Substitutions in a nanobody directed at ribosomal protein bS20

The target is small ribosomal subunit protein bS20 from Planctomycetota: MPHSASAKKRHRQNLRNRERNRVVKSEIKSKIRKVLEAITAGDVPTAKEQFRGMAKSTDRAAASGTIHRNRAARIKSRISARVKNAEKGTVAVAKPAAKGRKATTKSKG

The starting nanobody, numbered sequentially like the target, is: EVQLVESGGGLVQPGRSLTLSCAASGFTVEDSLMGWYRQAPGKQRELVALILVDGTRYADSVKGRFTISRDNAKNSIYLQMNSLRPEDTALYYCAKIVFTYSGDDGDIKIYWGQGTQVTVSS

The two are predicted to dock like this:
């Protein structure tokens, strides 16, 4: 345990910083999940709205130094591509894996 | 090992009801994003219903007629299909949807069952 007033203050500040970072990272993960849930449901308007909220949280985290700006850019770019693909109607979800039957999607078409 | 085993398909007359079941193993349905998809001959596989941790979603074509539910004790999900129409004829698949987070990326992976056939005809 810290013995001086200065060391005790630094200890309390370290605990607050850890808690803030944990909350911010958890918020970002939760917002990414909400975007992916909307994409899976085929709800493009909701996916776009949730993406805007996720992007705001990532930008705030970068501005406060909780994550590096390059990481914030990477998160936004990758999730934006998934929303864009869903908007184009390419695939609402990933293609199914082969099941070991001879039935591919086109085999009886 | 994730396994999904669908059952309850069959031949039914229009206007009748049918309940599909999906028994899951290798994971707990309570904590999982799951759904039902269907594939009619010559068509792409389409979403029918999703069960999320905090709600459900339905395709417009089945809304009000189909109900997805979960039974955590049996580690299973169900699709109650009412007022069946010939257009509901399809191979129905149970699905587990997994969001993966690797570093800063998010991805969607789907585990499929073998499917159960539903045929609606007079």
């Amino acid at each position: 345990m810290p013995h001086s007033a200065s060391a005790k203050k630094r200890h309390r500040q370290n605990l607050r910083n850890r808690e803030r970072n944990r909350v911010v990272k958890s918020e970002i993960k939760s917002k990414i999940r909400k975007v992916l849930e909307a994409i899976t449901a085929g709800d493009v308007p909701t996916a776009k709205e949730q993406f805007r909220g996720m992007a705001k949280s990532t930008d705030r985290a970068a501005a406060s130094g909780t994550i590096h700006r390059n990481r914030a850019a990477r998160i936004k770019s990758r999730i934006s591509a998934r929303v864009k693909n869903a908007e184009k109607g390419t695939v609402a979800v990933a293609k199914p894996a082969a099941k070991g039957r001879k039935a591919t999607t086109k085999s009886k078409g | 090992e994730v396994q999904l085993v669908e059952s309850g398909g069959g031949l039914v007359q229009p206007g009748r009801s049918l309940t599909l079941s999906c028994a899951a193993s290798g994971f707990t349905v309570e904590d999982s994003l799951m759904g039902w998809y269907r594939q009619a001959p010559g068509k792409q596989r389409e979403l029918v219903a999703l069960i999320l941790v905090d709600g459900t979603r339905y395709a417009d074509s089945v809304k009000g007629r189909f109900t997805i539910s979960r039974d955590n004790a049996k580690n299973s999900i169900y699709l109650q299909m009412n007022s069946l129409r010939p257009e509901d004829t399809a191979l129905y698949y149970c699905a587990k949807i997994v969001f993966t987070y690797s570093g800063d990326d998010g991805d969607i992976k789907i585990y499929w069952g073998q499917g159960t056939q539903v045929t609606v005809s007079s």

All structures here are modeled, and every effect on binding is a prediction drawn from them, not a measurement.

The first step combines Y101E and I108Y in the binder's CDR3 loop, where Tyr101 rests against target Lys29 and Ile32, and Ile108 against target Leu36 and Ile39. The variant is predicted to bind less tightly than the starting design, which remains the incumbent. No reliable binding geometry emerges. A charge at 101 or a bulkier ring at 108 could suit this largely nonpolar patch poorly, but the two effects cannot be separated.

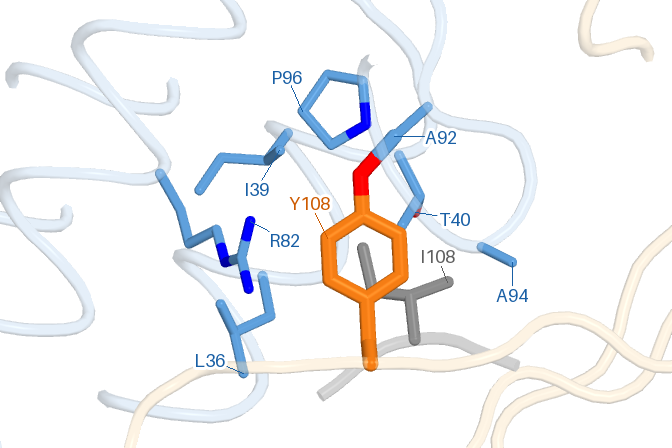
The I108Y site near target Leu36, Ile39, Thr40 and Arg82, with the old side chain in gray, the new one in orange and target residues in blue. Only one of the repeated predictions is pictured each time, with dashes for its possible hydrogen bonds; the description keeps to bonds found in a majority of the models.

The next step is G106I, at a CDR3 glycine whose backbone hydrogen-bonds to target Arg82. Predicted binding improves, and the variant becomes the incumbent. Ile106 lies against target Ile32, Leu36 and Ile79, probably burying a hydrophobic surface between two helical stretches that glycine cannot cover. The binder also repositions: its Tyr101 reaches target Leu36, its Asp104 gains a backbone hydrogen bond to target Arg78, and its Asp107 loses close packing with target Arg82 while keeping their salt bridge.

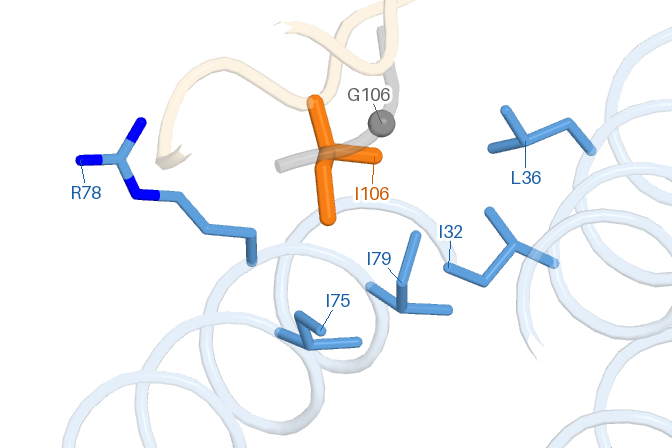
G106I with target Ile32, Leu36, Ile75, Arg78 and Ile79.

D54G and F99G are then made together. Binder Asp54, in CDR2, sits near the like charge of target Glu37, while Phe99, in CDR3, covers target Arg33, Leu36 and Glu37. Predicted affinity stands far below that of the incumbent, and the complex cannot be modeled with confidence. Any relief of charge repulsion is apparently outweighed, plausibly by the loss of the aromatic ring or by added loop flexibility.

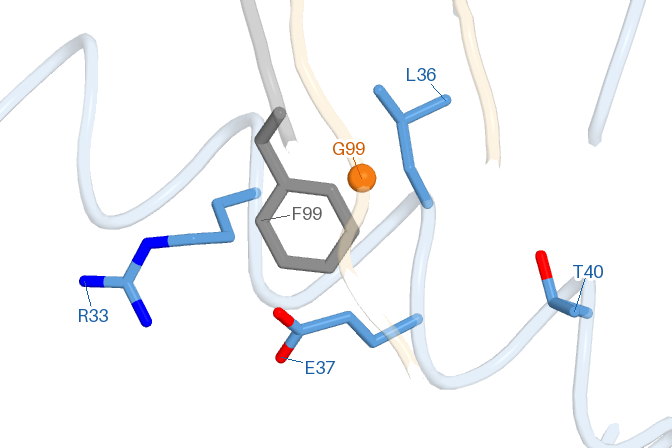
F99G with target Arg33, Leu36, Glu37 and Thr40.

I108P replaces a binder isoleucine that contacts target Leu36 in the incumbent. Taken alone, this substitution is expected to loosen binding. The variant's placement on the target is uncertain. Proline offers less nonpolar reach and constrains the backbone, so it may disturb both the local contact and the shape of CDR3.

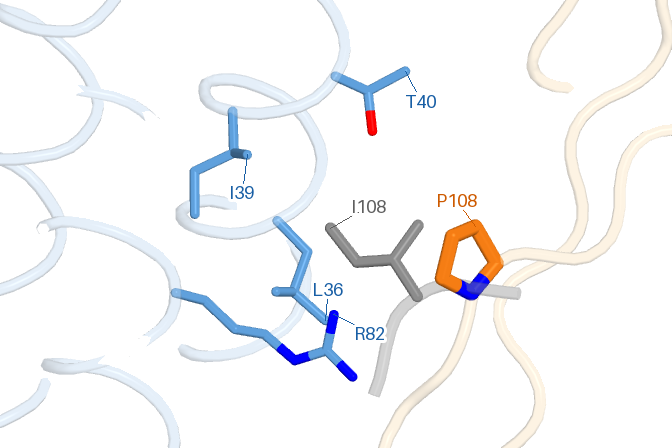
I108P beside target Leu36, Ile39, Thr40 and Arg82.

D107Q puts a neutral amide in place of the CDR3 aspartate that forms a salt bridge with target Arg82. Modeled binding deteriorates relative to the incumbent. Gln107 finds no lasting partner, the binder shifts, and its Ile108 loses contact with target Leu36. The charge pair probably helps hold this part of the loop against the target.

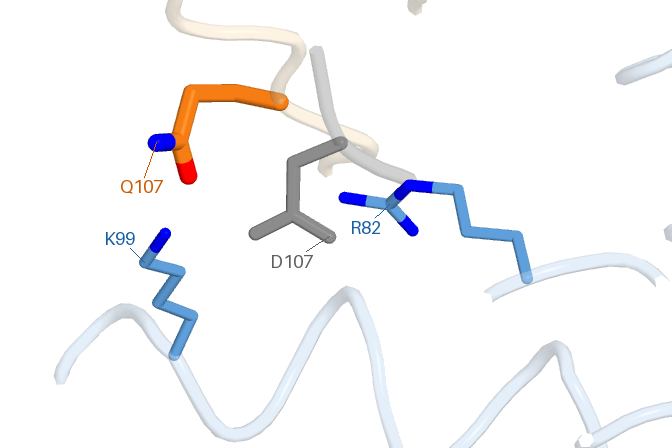
D107Q with target Arg82 and Lys99.

The following step pairs Y101Q with D105W in CDR3. Binder Tyr101 lies along target Lys29, Ile32 and Leu36, whereas Asp105 only grazes target Arg78. Computed affinity falls far below the incumbent's, and no dependable arrangement of the two chains is found. Glutamine may be too polar for the surface under position 101, and tryptophan adds bulk while removing a negative charge near the target's arginines. Either could contribute.

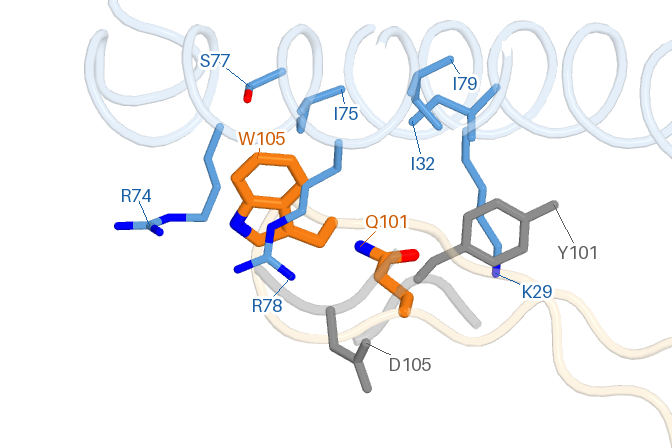
Y101Q and D105W laid onto the incumbent's pose, with target Lys29, Ile32, Arg74, Ile75, Arg78 and Ile79.

L50I and K109R come next. Binder Leu50, in CDR2, contacts target Thr40 and Ala41, and Lys109, in CDR3, has no consistent partner. The variant is expected to bind less tightly than the incumbent. Ile50 keeps the same neighbors, Arg109 brushes target Lys95, and a shift brings binder Phe99 and Ile108 onto target Thr40. These contacts do not explain the decline.

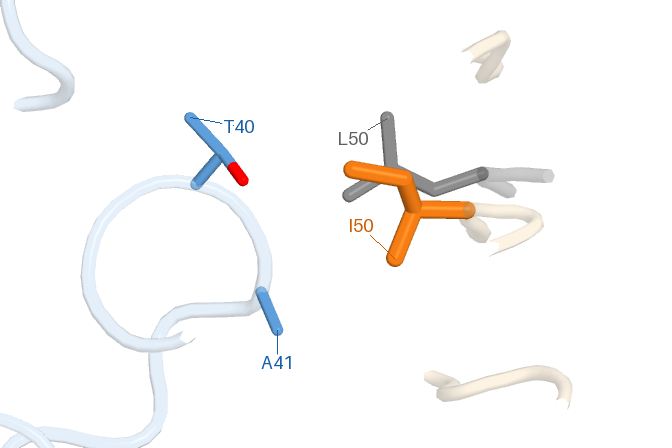
L50I beside target Thr40 and Ala41.

Y101P is then combined with D104S. Binder Tyr101 contacts target Lys29, Ile32 and Leu36, while Asp104 lies against target Arg74, forms a salt bridge with it and makes a backbone hydrogen bond to target Arg78. Predicted binding deteriorates sharply from that of the incumbent. The model offers no trustworthy pose. Proline may distort CDR3 and serine cannot supply the charge pair, although the share of each is unknown.

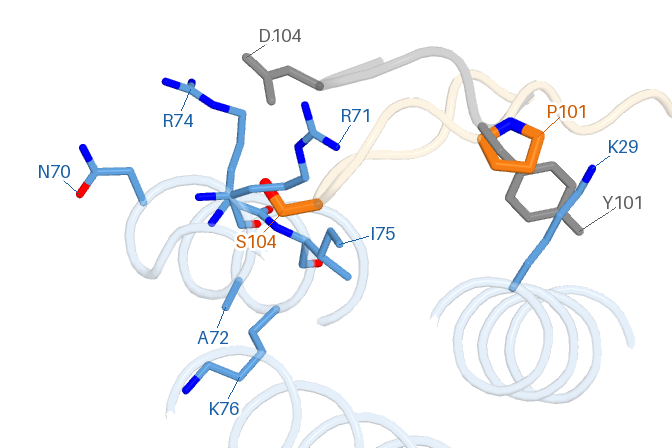
Y101P and D104S laid onto the incumbent's pose, with target Lys29, Arg71, Arg74 and Ile75.

Another step joins R57W to F99T. Binder Arg57, in CDR2, makes only glancing contact with target Ala41, and Phe99 spans target Arg33, Leu36 and Glu37. Expected affinity stands far below that of the incumbent, with no well-defined complex. A small, polar threonine probably cannot cover the helix face as the phenyl ring does, though the tryptophan may also play a part.

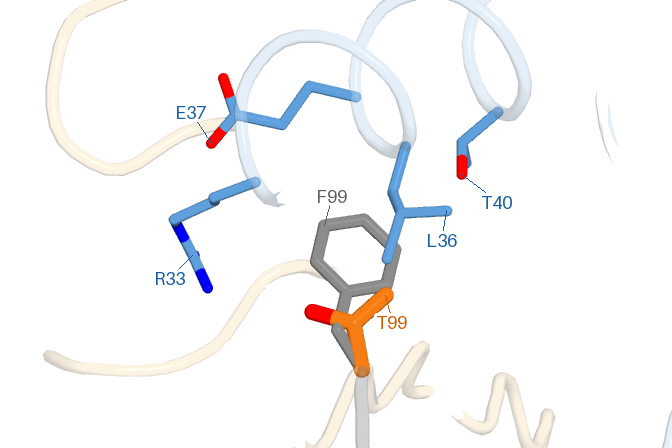
F99T laid onto the incumbent's pose, with target Arg33, Leu36, Glu37 and Thr40.

F99S changes only that binder phenylalanine, with its contacts to target Arg33, Leu36 and Glu37. Taken alone, the substitution is predicted to make binding far weaker than the incumbent's. The binder again cannot be placed reliably. With no accompanying change, this result points to the ring as a major support of the interface, and suggests that its removal could account for much of the loss in the glycine and threonine variants.

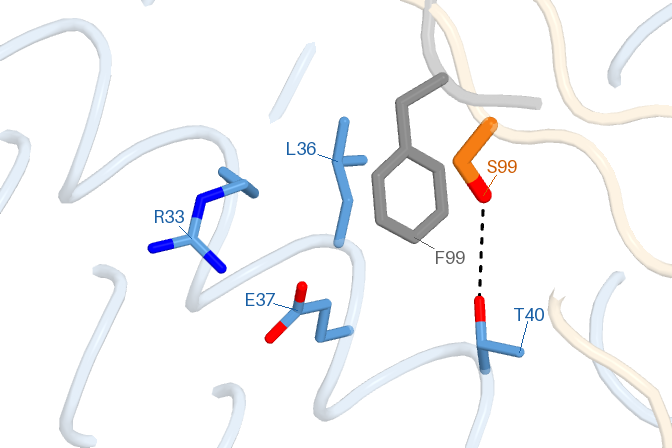
F99S with target Arg33, Leu36, Glu37 and Thr40.

Y101I and I110Y are made together in CDR3. Binder Tyr101 rests on target Lys29, Ile32 and Leu36, and Ile110 only skims Pro96, Ala98, Lys99 and Thr104 in the target's C-terminal tail. Modeled binding improves greatly, and the variant, which retains G106I, becomes the incumbent. Ile101 keeps the tyrosine's partners and adds target Arg33, while Tyr110 lightly touches target Thr40. In the adjusted pose, binder Phe99 and Ile108 also meet Thr40, and binder Asp104 gains a salt bridge with target Arg78. A compact hydrophobic side chain at 101 may let the loop seat more closely, but the gain cannot be assigned to either substitution alone.

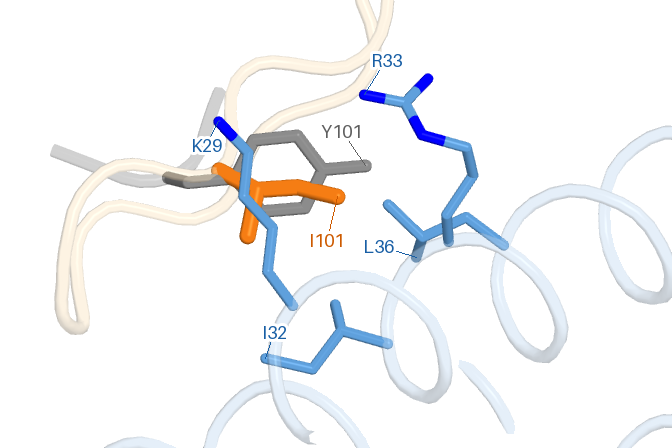
Y101I with target Lys29, Ile32, Arg33 and Leu36.

On this background, F99H alters the binder ring that now contacts target Arg33, Leu36, Glu37 and Thr40. Predicted affinity stands below that of the incumbent. His99 stays against Leu36 and Glu37 and hydrogen-bonds to Thr40, but leaves Arg33. As the binder moves, its Asp104 loses packing with target Arg74 and the salt bridge with target Arg78, and its Ile108 trades target Thr40 for Ile39. New contacts from binder Leu33 to target Thr40 and from binder Tyr37 to target Val91 apparently do not compensate. The smaller, more polar ring seems to be only a partial substitute for phenylalanine.

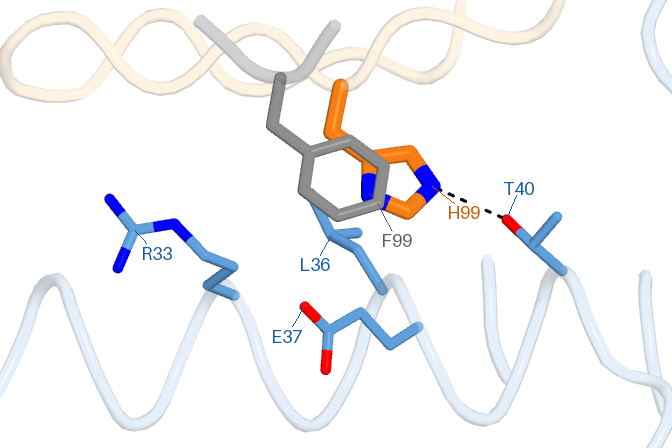
F99H with target Arg33, Leu36, Glu37 and Thr40.

F99H is next paired with I97V, also in CDR3. Binder Ile97 touches target Thr40, which Phe99 contacts along with target Arg33, Leu36 and Glu37. This variant, too, is predicted to bind less tightly than the incumbent. Val97 still reaches Thr40, and His99 behaves as before. The salt bridge from binder Asp104 to target Arg78 is again lost, binder Ile108 again moves from target Thr40 to Ile39, and binder Tyr37 and Tyr110 meet target Val91. Histidine is the likely cause, and the shorter side chain at 97 does not rescue it.

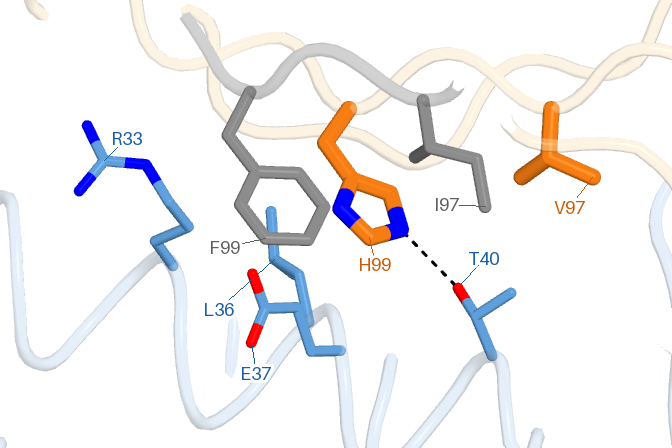
F99H and I97V with target Arg33, Leu36, Glu37 and Thr40.

R57F and D107E follow. Binder Arg57 rests on target Ala41, and Asp107 pairs with the charge of target Arg82. Computed binding deteriorates relative to the incumbent. Phe57 contacts target Ala41 and Asp43, and a shift brings binder Tyr37 and Trp112 against target Val93, but Glu107 only grazes Arg82. Together with D107Q, this suggests that the salt bridge depends on aspartate's length as well as its charge, although an effect of Phe57 cannot be excluded.

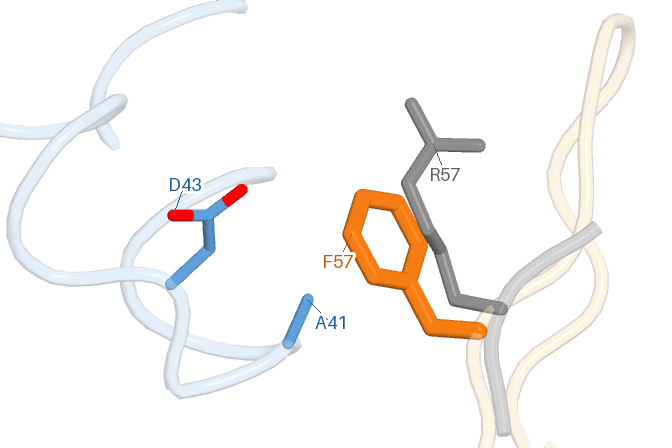
R57F beside target Ala41 and Asp43.

S32A is then combined with I101V. Binder Ser32, in CDR1, has no stable contact with the target, whereas Ile101 lies against target Lys29, Ile32, Arg33 and Leu36. Expected affinity stands below that of the incumbent. Binder Ala32 likewise has no partner, Val101 no longer reaches target Leu36, and the salt bridge from binder Asp104 to target Arg78 disappears. Valine is probably too short for this site, though an indirect effect of S32A remains possible.

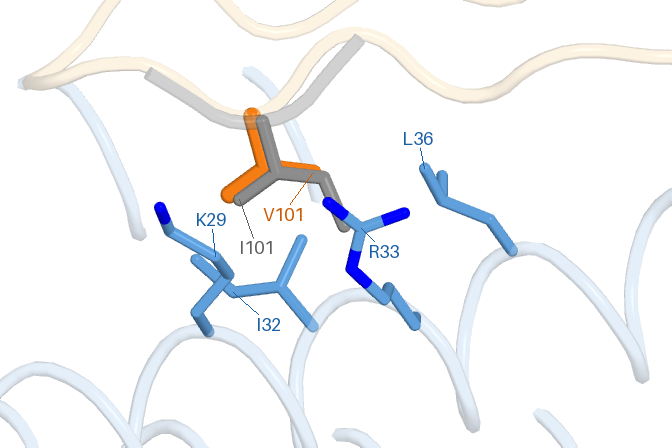
I101V with target Lys29, Ile32, Arg33 and Leu36.

D105E lengthens a CDR3 aspartate that makes only marginal contact with target Arg78. Taken alone, the variant is predicted to bind about as tightly as the incumbent, which is kept. The pose shifts, but Glu105 still just brushes Arg78, consistent with a peripheral position where either acidic residue serves.

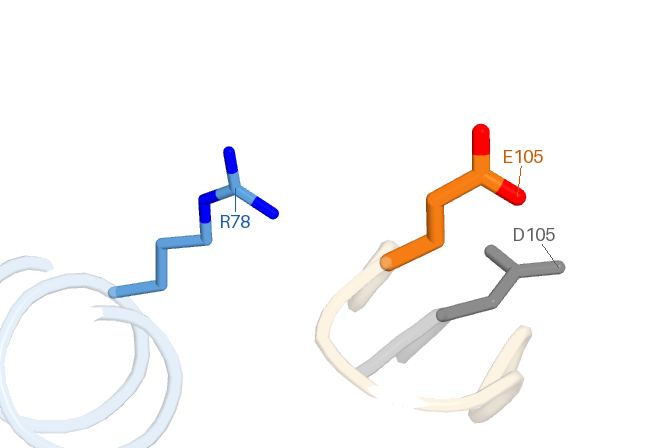
D105E beside target Arg78.

The best design overall carries Y101I, G106I and I110Y. It is predicted to bind far better than the starting nanobody, and its interface is modeled with moderate confidence.

Its sequence is: EVQLVESGGGLVQPGRSLTLSCAASGFTVEDSLMGWYRQAPGKQRELVALILVDGTRYADSVKGRFTISRDNAKNSIYLQMNSLRPEDTALYYCAKIVFTISGDDIDIKYYWGQGTQVTVSS

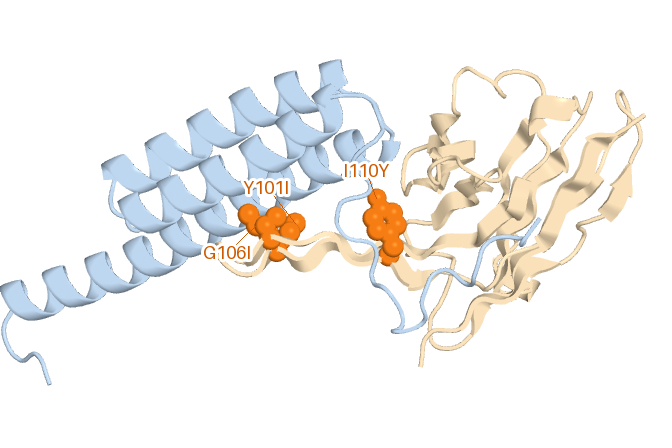
The whole final complex, with the target in pale blue, the binder in pale orange and the side chains that differ from the start as orange spheres.

For this target, the predictions favor a CDR3 that lays hydrophobic side chains on the helical surface and sets aspartates against the neighboring arginines. Binder position 99 does best with phenylalanine, covering target Arg33, Leu36, Glu37 and Thr40. Isoleucine at 106 spans target Ile32, Leu36, Ile75 and Ile79, and isoleucine at 108 meets target Leu36, Thr40 and Arg82. Isoleucine at 101, favored in combination with Tyr110, reaches from target Lys29 to Leu36. Binder Asp104 pairs with target Arg74 and Arg78, and binder Asp107 with target Arg82. Alongside these, binder Leu47, Leu50 and Arg57 rest on target Ala41, and binder Ile97 on target Thr40.

The predictions disfavor small or polar residues at binder position 99, proline at 108 and loss of the salt bridge at 107. On the less direct evidence of paired substitutions, they also argue against glutamate, glutamine, proline or valine at 101, serine at 104 and tyrosine at 108. Added contacts at the rim do not appear to make up for disturbing the central hydrophobic contacts or the charge pairs beside them.